Q: The target is the Group-specific protein from Bacillus.

Target sequence: MKLYFKDIHLGDISNANGDGFWMYGDINFTNNISDFKEFLNKMVDENNPSLDDVNPILLDENNWFVSKNDQLEGIGIPAVYFDSNEIEWRWR

Starting antibody Fv: VH: EVKLQESGGGLVQPGGSMKLSCVASGFTFEYYSMSWVRQSPEKGLEWVAEIDPTTSGSATHYAESVKGKFIISRDDSKSRLYLQMNSLRAEDTGIYYCVLNFINPRGNSYWGQGTSVTVSS VL: DIQLTQSPAFMAASPGEKVTITCSVSSSINENRLHWYQQKSETSPKPWIYGTSNLASGVPVRFSGSGSGTSYSLTISSMEAEDAATYYCQQRSNIPYTFGGGTKLEIK

In silico complex, binder last:
């Protein structure tokens, strides 16, 4: 599986699994991730939950996808953990 | 700092109605799911209802015990969460907490101080 | 619905004692959906351990959590008087998000 923002490939997902509501897996990032890293870190930062200064296009879940058999499927905004290279998401 | 403050509790007769409110600050309210959880000596902690972020369509989810009786809603312009409680019974007695869960399933949570609801004749 | 059973319902421990509280889950869940709360009298539940093993901000390092599948635990390596409280587990794997019945821990 592959993570996308719009048509931008952000990473390759491996060991994907789900427990009904949530999907989770490991992620290997592309070079495109650098422009998204600050935002994605902020989304999982329990100490700074203010999103007032975030570009609203990043917060529009219609822009987030996971490809599955080369077909983009809509997701909610993913939770990405850069210190462990992990990703969690819900299907839209 | 995340702050959640509930209000609107009190004494109500069986069959009555009550509306709880929670005012929120310290986070961008419209981007987070919000929940109500209640606590009673007899049943302990019970998740009651949840409303999704407005940016995700504000879908509502209910515990079976309150489905059809309670209505969760939100007003993002006021950073407020509501719980309309109808057809109240003694078993609905408890402390009602406003809860923020993060969007990820491993995330932490924030709880208000609670508001007391007593359903008694 | 996913049921959580805590054991013991009540216990007392002397200062310095190791304490273990268990939470059994009626069906297997991902351990990062299992959370613990501490509650003292007259206060709301406080997040204590999230995702099985991550300490919430300000939680002393004598606390730890572990488990997977259907069996989870909260451990205090050395009991202190301030640890006397009721502890609850919660699953957030599927709605309704359910809680355990609680374990009331007292200091001897």
């Amino acid at each position: 599986m592959k993570l996308y923002f719009k048509d931008i490939h952000l990473g390759d997902i491996s060991n994907a699994n789900g427990d009904g509501f949530w999907m989770y897996g490991d992620i290997n990032f592309t070079n495109n991730i650098s422009d998204f890293k600050e935002f994605l870190n902020k989304m999982v930062d329990e100490n700074n939950p203010s999103l007032d200064d975030v570009n609203p296009i990043l917060l529009d879940e219609n822009n987030w996808f996971v490809s599955k058999n080369d077909q983009l499927e809509g997701i909610g905004i993913p939770a990405v953990y850069f210190d462990s290279n992990e990703i969690e998401w819900r299907w839209r | 700092e995340v702050k959640l403050q509930e209000s609107g509790g009190g004494l109500v007769q069986p069959g009555g109605s009550m509306k709880l409110s929670c005012v929120a600050s310290g986070f961008t309210f419209e981007y987070y799911s919000m929940s109500w959880v209640r606590q009673s000596p007899e049943k302990g902690l019970e998740w009651v209802a949840e409303i999704d972020p407005t940016t995700s369509g504000s879908a509502t989810h209910y515990a079976e015990s309150v489905k059809g009786k309670f209505i969760i809603s939100r007003d993002d312009s006021k950073s407020r969460l509501y719980l309309q409680m109808n057809s109240l019974r003694a078993e609905d007695t408890g402390i009602y907490y406003c809860v923020l869960n993060f969007i990820n399933p491993r995330g932490n949570s924030y709880w208000g101080q609670g508001t007391s609801v007593t359903v008694s004749s | 619905d996913i049921q959580l059973t805590q054991s013991p319902a009540f216990m007392a421990a002397s200062p310095g004692e190791k304490v273990t509280i268990t939470c059994s889950v009626s069906s297997s869940i991902n351990e990062n959906r299992l959370h613990w709360y501490q509650q003292k009298s007259e206060t709301s539940p406080k997040p204590w351990i999230y995702g099985t093993s991550n300490l919430a901000s300000g939680v002393p390092v004598r606390f730890s959590g572990s488990g997977s599948g259907t069996s989870y635990s909260l451990t205090i390596s050395s009991m202190e008087a301030e640890d006397a409280a009721t502890y609850y587990c919660q699953q957030r794997s599927n709605i309704p998000y359910t809680f355990g019945g609680g374990t009331k821990l007292e200091i001897k």

A: Every structure and binding outcome here is a computed prediction, not a measurement.

Q: With each chain numbered sequentially, heavy-chain R106 in CDR-H3 lies against target Y81 and forms salt bridges with E86 and E88. Will R106→V let the binder engage the target more strongly?

A: No, less strongly, by prediction, and no reliable pose emerges. Valine probably lacks the reach and charge this acidic patch favors.

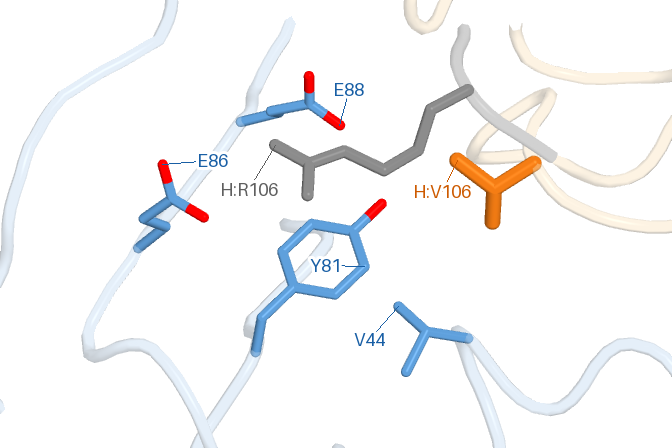
Heavy-chain R106→V near target Y81, E86 and E88, with the old side chain gray, the new orange and target residues blue. In every panel, a dashed line is a polar contact in that particular model; the text follows the consensus of the predictions, so the two can differ.

Q: Heavy-chain S56 hydrogen-bonds to target E61, and light-chain R33 pairs with target D19 and E88 beside W22. Is binding lower or higher after heavy-chain S56→D and R106→N plus light-chain R33→L?

A: Far lower in the prediction, with the pose uncertain. Removing positive charges and adding a negative one plausibly suits this acidic surface poorly, though the effects cannot be separated.

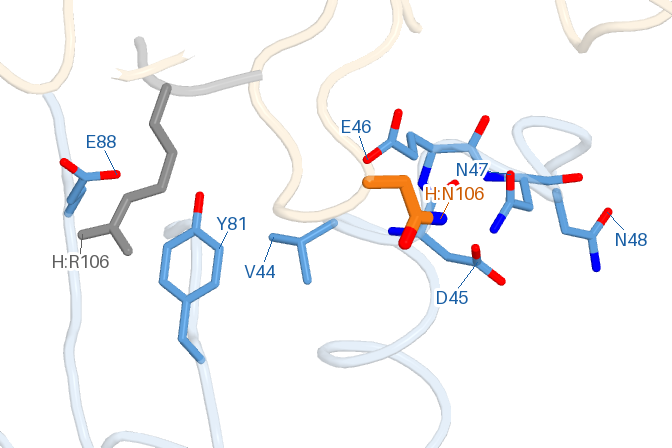
Heavy-chain R106→N, laid onto the earlier pose, near target E46, Y81 and E88.

Q: Is binding lost with heavy-chain S56→Y alone, at that CDR-H2 contact with target E61?

A: No, a large gain is predicted, and this variant becomes the template. Tyrosine rests against target G76 and R90, probably covering surface that serine cannot.

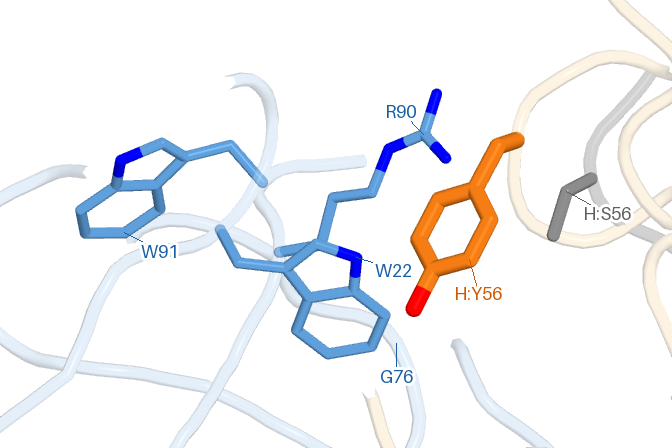
Heavy-chain S56→Y near target G76, R90 and W91, with the old binder laid onto the new pose.

Q: Nearby, heavy-chain D52 forms a salt bridge with target R90. How does D52→E change affinity?

A: It probably lowers it, going by the model. The salt bridge survives, so the contacts do not explain the decline.

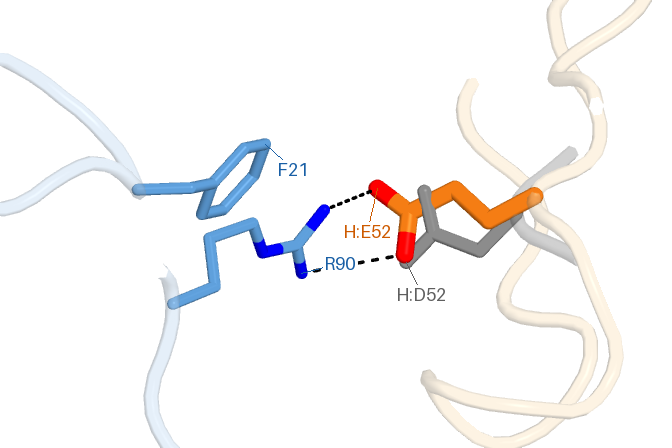
Heavy-chain D52→E near target F21 and R90.

Q: Heavy-chain F102 in CDR-H3 lies along target V44, D45, E46 and P49. Say whether F102→Q raises binding.

A: It doesn't; predicted binding is flat, and the template stays. Glutamine only grazes target D45, E46 and P49, suggesting the ring's packing is dispensable.

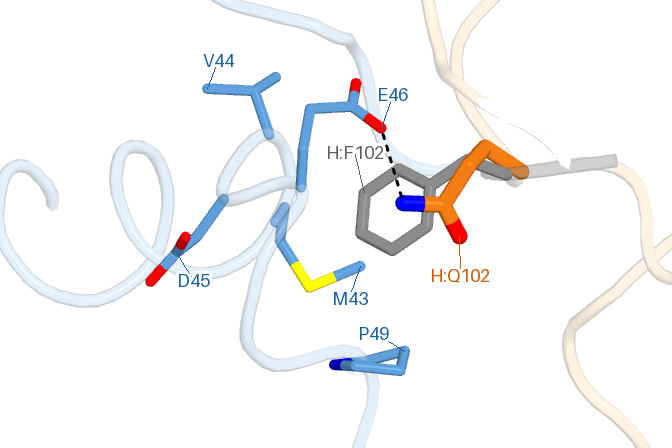
Heavy-chain F102→Q near target D45, E46 and P49.

Q: Heavy-chain I103 just brushes target W22, M43 and L51. Is binding enhanced by the I103→R variant?

A: No, it is essentially unaltered in the model, so isoleucine stays. Arginine hydrogen-bonds to the backbone of target M43, I77 and P78, but the cost of burying its charge may cancel the benefit.

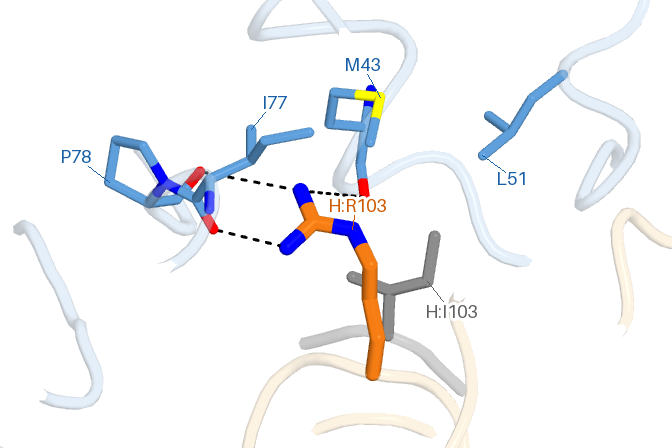
Heavy-chain I103→R near target M43, I77 and P78.

Q: Heavy-chain P105 sits against target W22 and E88. Will P105→Y let the binder engage the target more strongly?

A: No, much less strongly, the prediction says. Tyrosine gives up that packing and merely skims target Y81. Proline probably both fits the space and shapes CDR-H3.

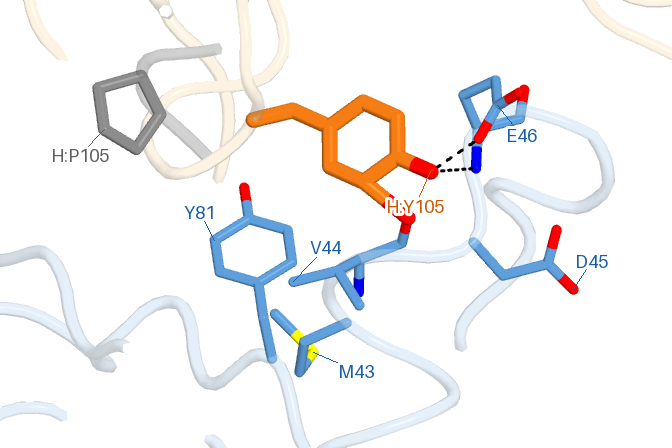
Heavy-chain P105→Y near target E46 and Y81, with the old binder laid onto the new pose.

Q: Heavy-chain N104 hydrogen-bonds to target E46 and Y81. Is binding lower or higher after N104→S?

A: Higher, as computed, making this the template. Serine keeps the bond to target Y81 and nestles against W22 and E88, while light-chain N32 gains a hydrogen bond to target E88. The smaller side chain may let the loop settle better.

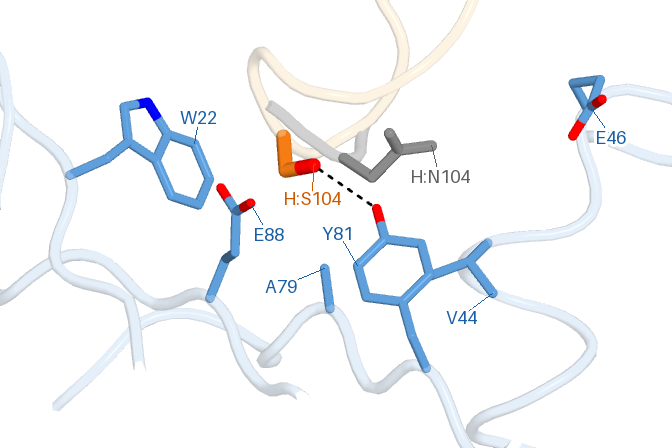
Heavy-chain N104→S near target W22, E46, Y81 and E88.

Q: Light-chain R33 in CDR-L1 forms salt bridges with target D19 and E88. Is binding lost with R33→Y?

A: Yes, predicted binding declines steeply. Tyrosine meets target Y24 and hydrogen-bonds to E88, but that apparently cannot replace the charge pairing.

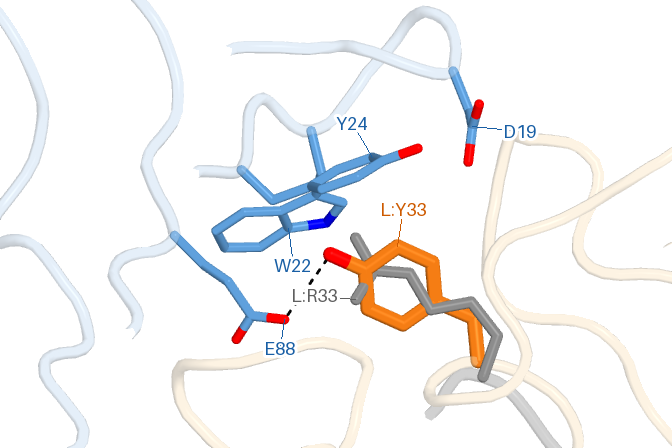
Light-chain R33→Y near target D19, Y24 and E88.

Q: In the heavy chain, Y56 touches target G76 and R90, F102 touches D45 and E46, and I103 touches M43 and A79. How do Y56→S, F102→L and I103→F together change affinity?

A: They probably lower it greatly, by prediction. Serine returns to target E61, leucine meets E46 and P49, and phenylalanine extends to I77 and P78. Losing the tyrosine is a plausible cause, though this variant does not isolate it.

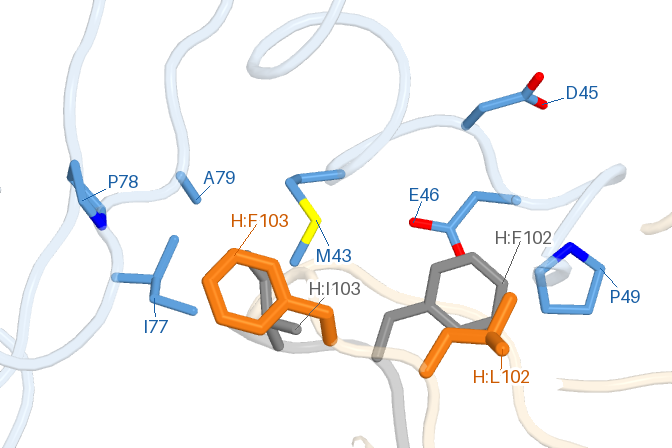
Heavy-chain I103→F and F102→L near target M43, E46, P49, I77 and P78.

Q: Return to light-chain R33, paired with target D19 and E88. Say whether R33→Q raises binding.

A: It doesn't; it lowers predicted binding sharply. Glutamine makes only glancing contact with target W22, Y24 and E88. Both neutral replacements tried alone cost heavily, which points to the positive charge.

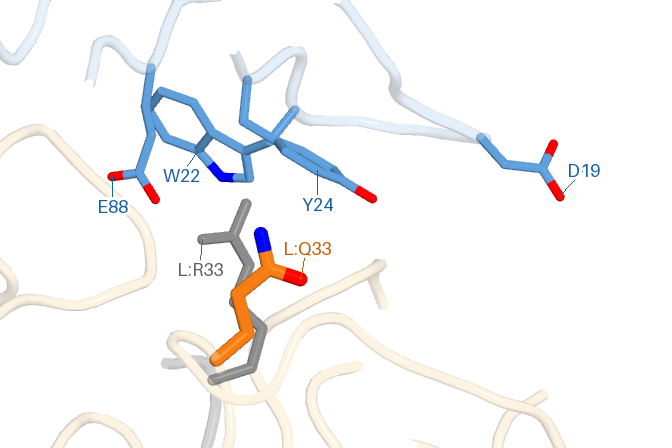
Light-chain R33→Q near target D19, W22, Y24 and E88.

Q: Is binding enhanced by heavy-chain Y56→S alone, where the ring lies on target G76 and R90?

A: No, it is greatly diminished in the model. Serine hydrogen-bonds to target E61 and R90, but the ring's packing and the salt bridge from heavy-chain D52 to target R90 disappear. This reversal could by itself account for the preceding triple variant's drop.

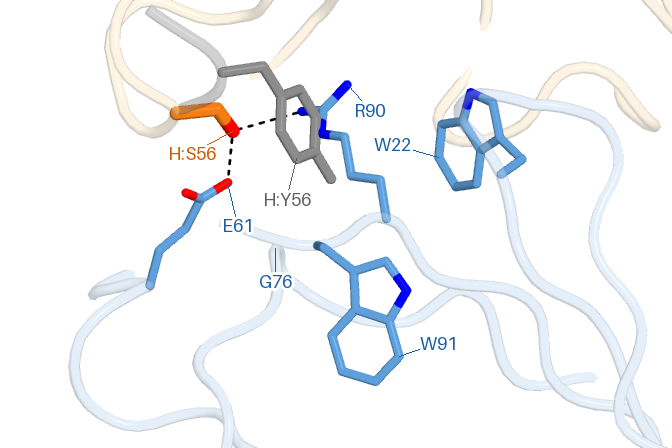
Heavy-chain Y56→S near target E61, G76 and R90.

Q: Heavy-chain T28 and Y32 in CDR-H1 hydrogen-bond to the backbone of target L51 and P49 respectively, while heavy-chain G107 has no lasting contact. Will T28→S, Y32→W and G107→S let the binder engage the target more strongly?

A: Yes, more strongly, as predicted, and all three enter the template. Heavy-chain S28 keeps its hold on target L51, W32 covers target M43 and L51, and S107 hydrogen-bonds to target E46. Hydrophobic burial and the new bond may both help, but no replacement can be credited alone.

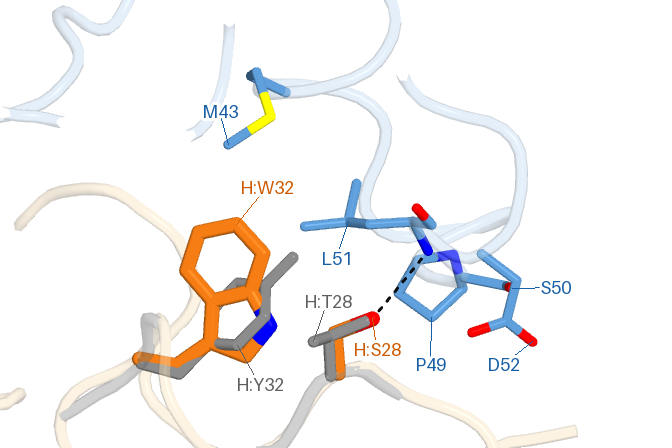
Heavy-chain T28→S and Y32→W near target M43, P49 and L51.

Q: Heavy-chain S104 touches target W22 and hydrogen-bonds to Y81. Is binding lower or higher after S104→Y?

A: Much lower, by computation. Tyrosine reaches target M43, V44 and I77 through A79, but the Y81 bond goes, and heavy-chain W32 and I103 lose target M43. The bulk seems to displace its neighbors.

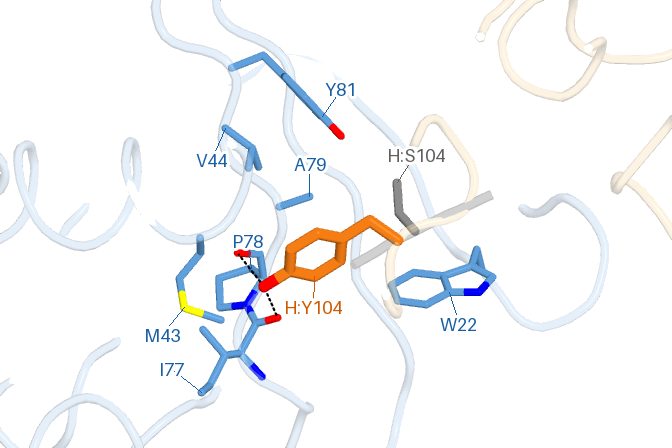
Heavy-chain S104→Y near target W22, M43, I77 and Y81.

Q: Light-chain N30 rests against target Y24. Is binding lost with N30→Y?

A: No, it is predicted to be preserved, and the template stands. Tyrosine keeps that contact and adds a hydrogen bond to target E86, perhaps too exposed to matter.

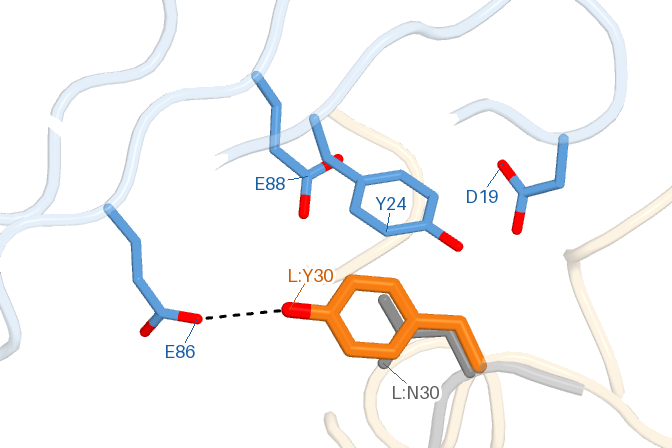
Light-chain N30→Y near target Y24 and E86.

Q: In the heavy chain, Y31 covers target L51 and L59, F102 touches E46 and P49, and R106 lies on Y81 and E88 while pairing with E86. How do Y31→A, F102→L and R106→K change affinity?

A: They probably lower it a great deal, in the model. Alanine hardly reaches target L51, leucine keeps the same partners, and lysine retains Y81 and E86 but not E88. Lost hydrophobic cover or arginine's broader contact could be responsible.

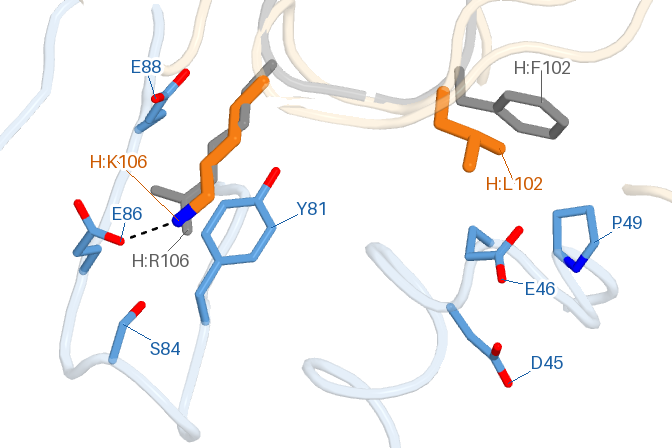
Heavy-chain R106→K and F102→L near target E46, P49, Y81, E86 and E88.

Q: Heavy-chain S107 hydrogen-bonds to target E46. Say whether S107→D raises binding.

A: It doesn't; it lowers computed binding. Aspartate bonds to target Y81 instead, probably repelled by the negative charge of E46.

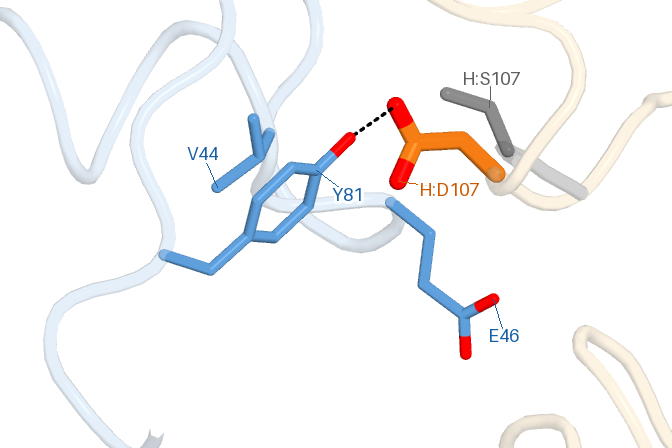
Heavy-chain S107→D near target E46 and Y81.

Q: Heavy-chain Y56 touches target G76, R90 and W91, heavy-chain I103 touches target M43, V44 and A79, and light-chain Y97 grazes target F21. Is binding enhanced by the variant with Y56→F, I103→Y and Y97→R?

A: No, it is predicted to be diminished. Phenylalanine trades target W91 for W22, the new tyrosine shifts toward W22 and I77, and arginine finds no stable partner. The contacts do not single out a cause.

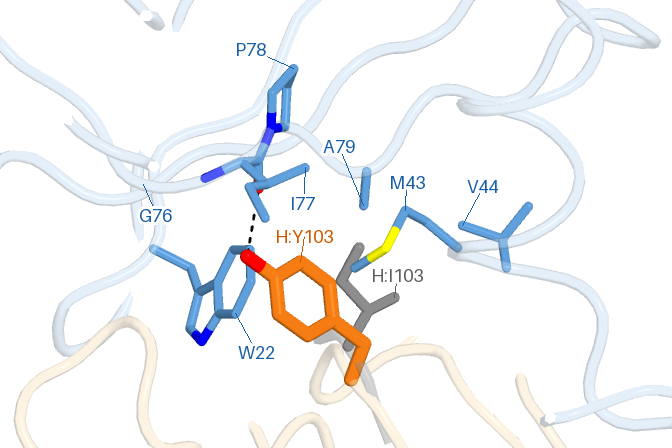
Heavy-chain I103→Y near target W22, M43 and I77.

Q: Which design comes out best overall?

A: The template carrying heavy-chain T28→S, Y32→W, S56→Y, N104→S and G107→S. It is predicted to bind far better than the start, with a confidently modelled interface.

Its sequence: VH: EVKLQESGGGLVQPGGSMKLSCVASGFSFEYWSMSWVRQSPEKGLEWVAEIDPTTYGSATHYAESVKGKFIISRDDSKSRLYLQMNSLRAEDTGIYYCVLNFISPRSNSYWGQGTSVTVSS VL: DIQLTQSPAFMAASPGEKVTITCSVSSSINENRLHWYQQKSETSPKPWIYGTSNLASGVPVRFSGSGSGTSYSLTISSMEAEDAATYYCQQRSNIPYTFGGGTKLEIK

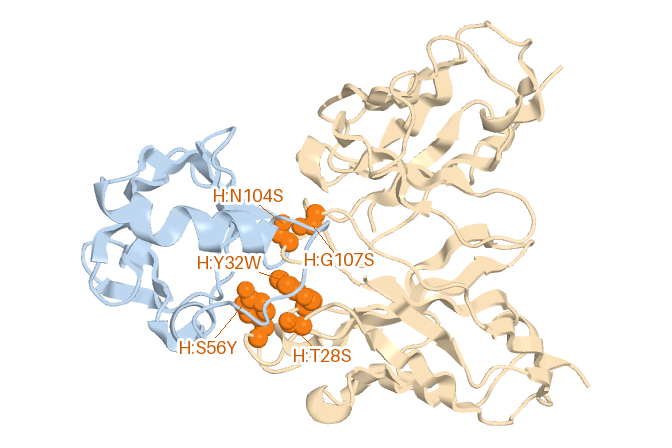
The final complex, with the target pale blue, the binder pale orange and side chains differing from the start as orange spheres.

Q: What does this target want from a binder?

A: The predictions favor arginines at light-chain 33 and heavy-chain 106, facing target D19, E86 and E88. They favor tyrosine at heavy-chain 56 against target G76 and R90, with aspartate at heavy-chain 52 pairing with that same R90. Near target W22 and Y81, CDR-H3 does best with a small serine at 104 and proline at 105. Heavy-chain aromatics at 31 and 32 over target L51, and serine at 107 beside target E46, also appear favorable, though that evidence comes largely from combined replacements.

Heavy-chain 102 and 103 and light-chain 30 tolerate some change without predicted gain. The models disfavor neutralizing either arginine, placing bulky rings at heavy-chain 104 or 105, and putting an acid next to target E46. Extra contacts alone do not ensure stronger predicted binding.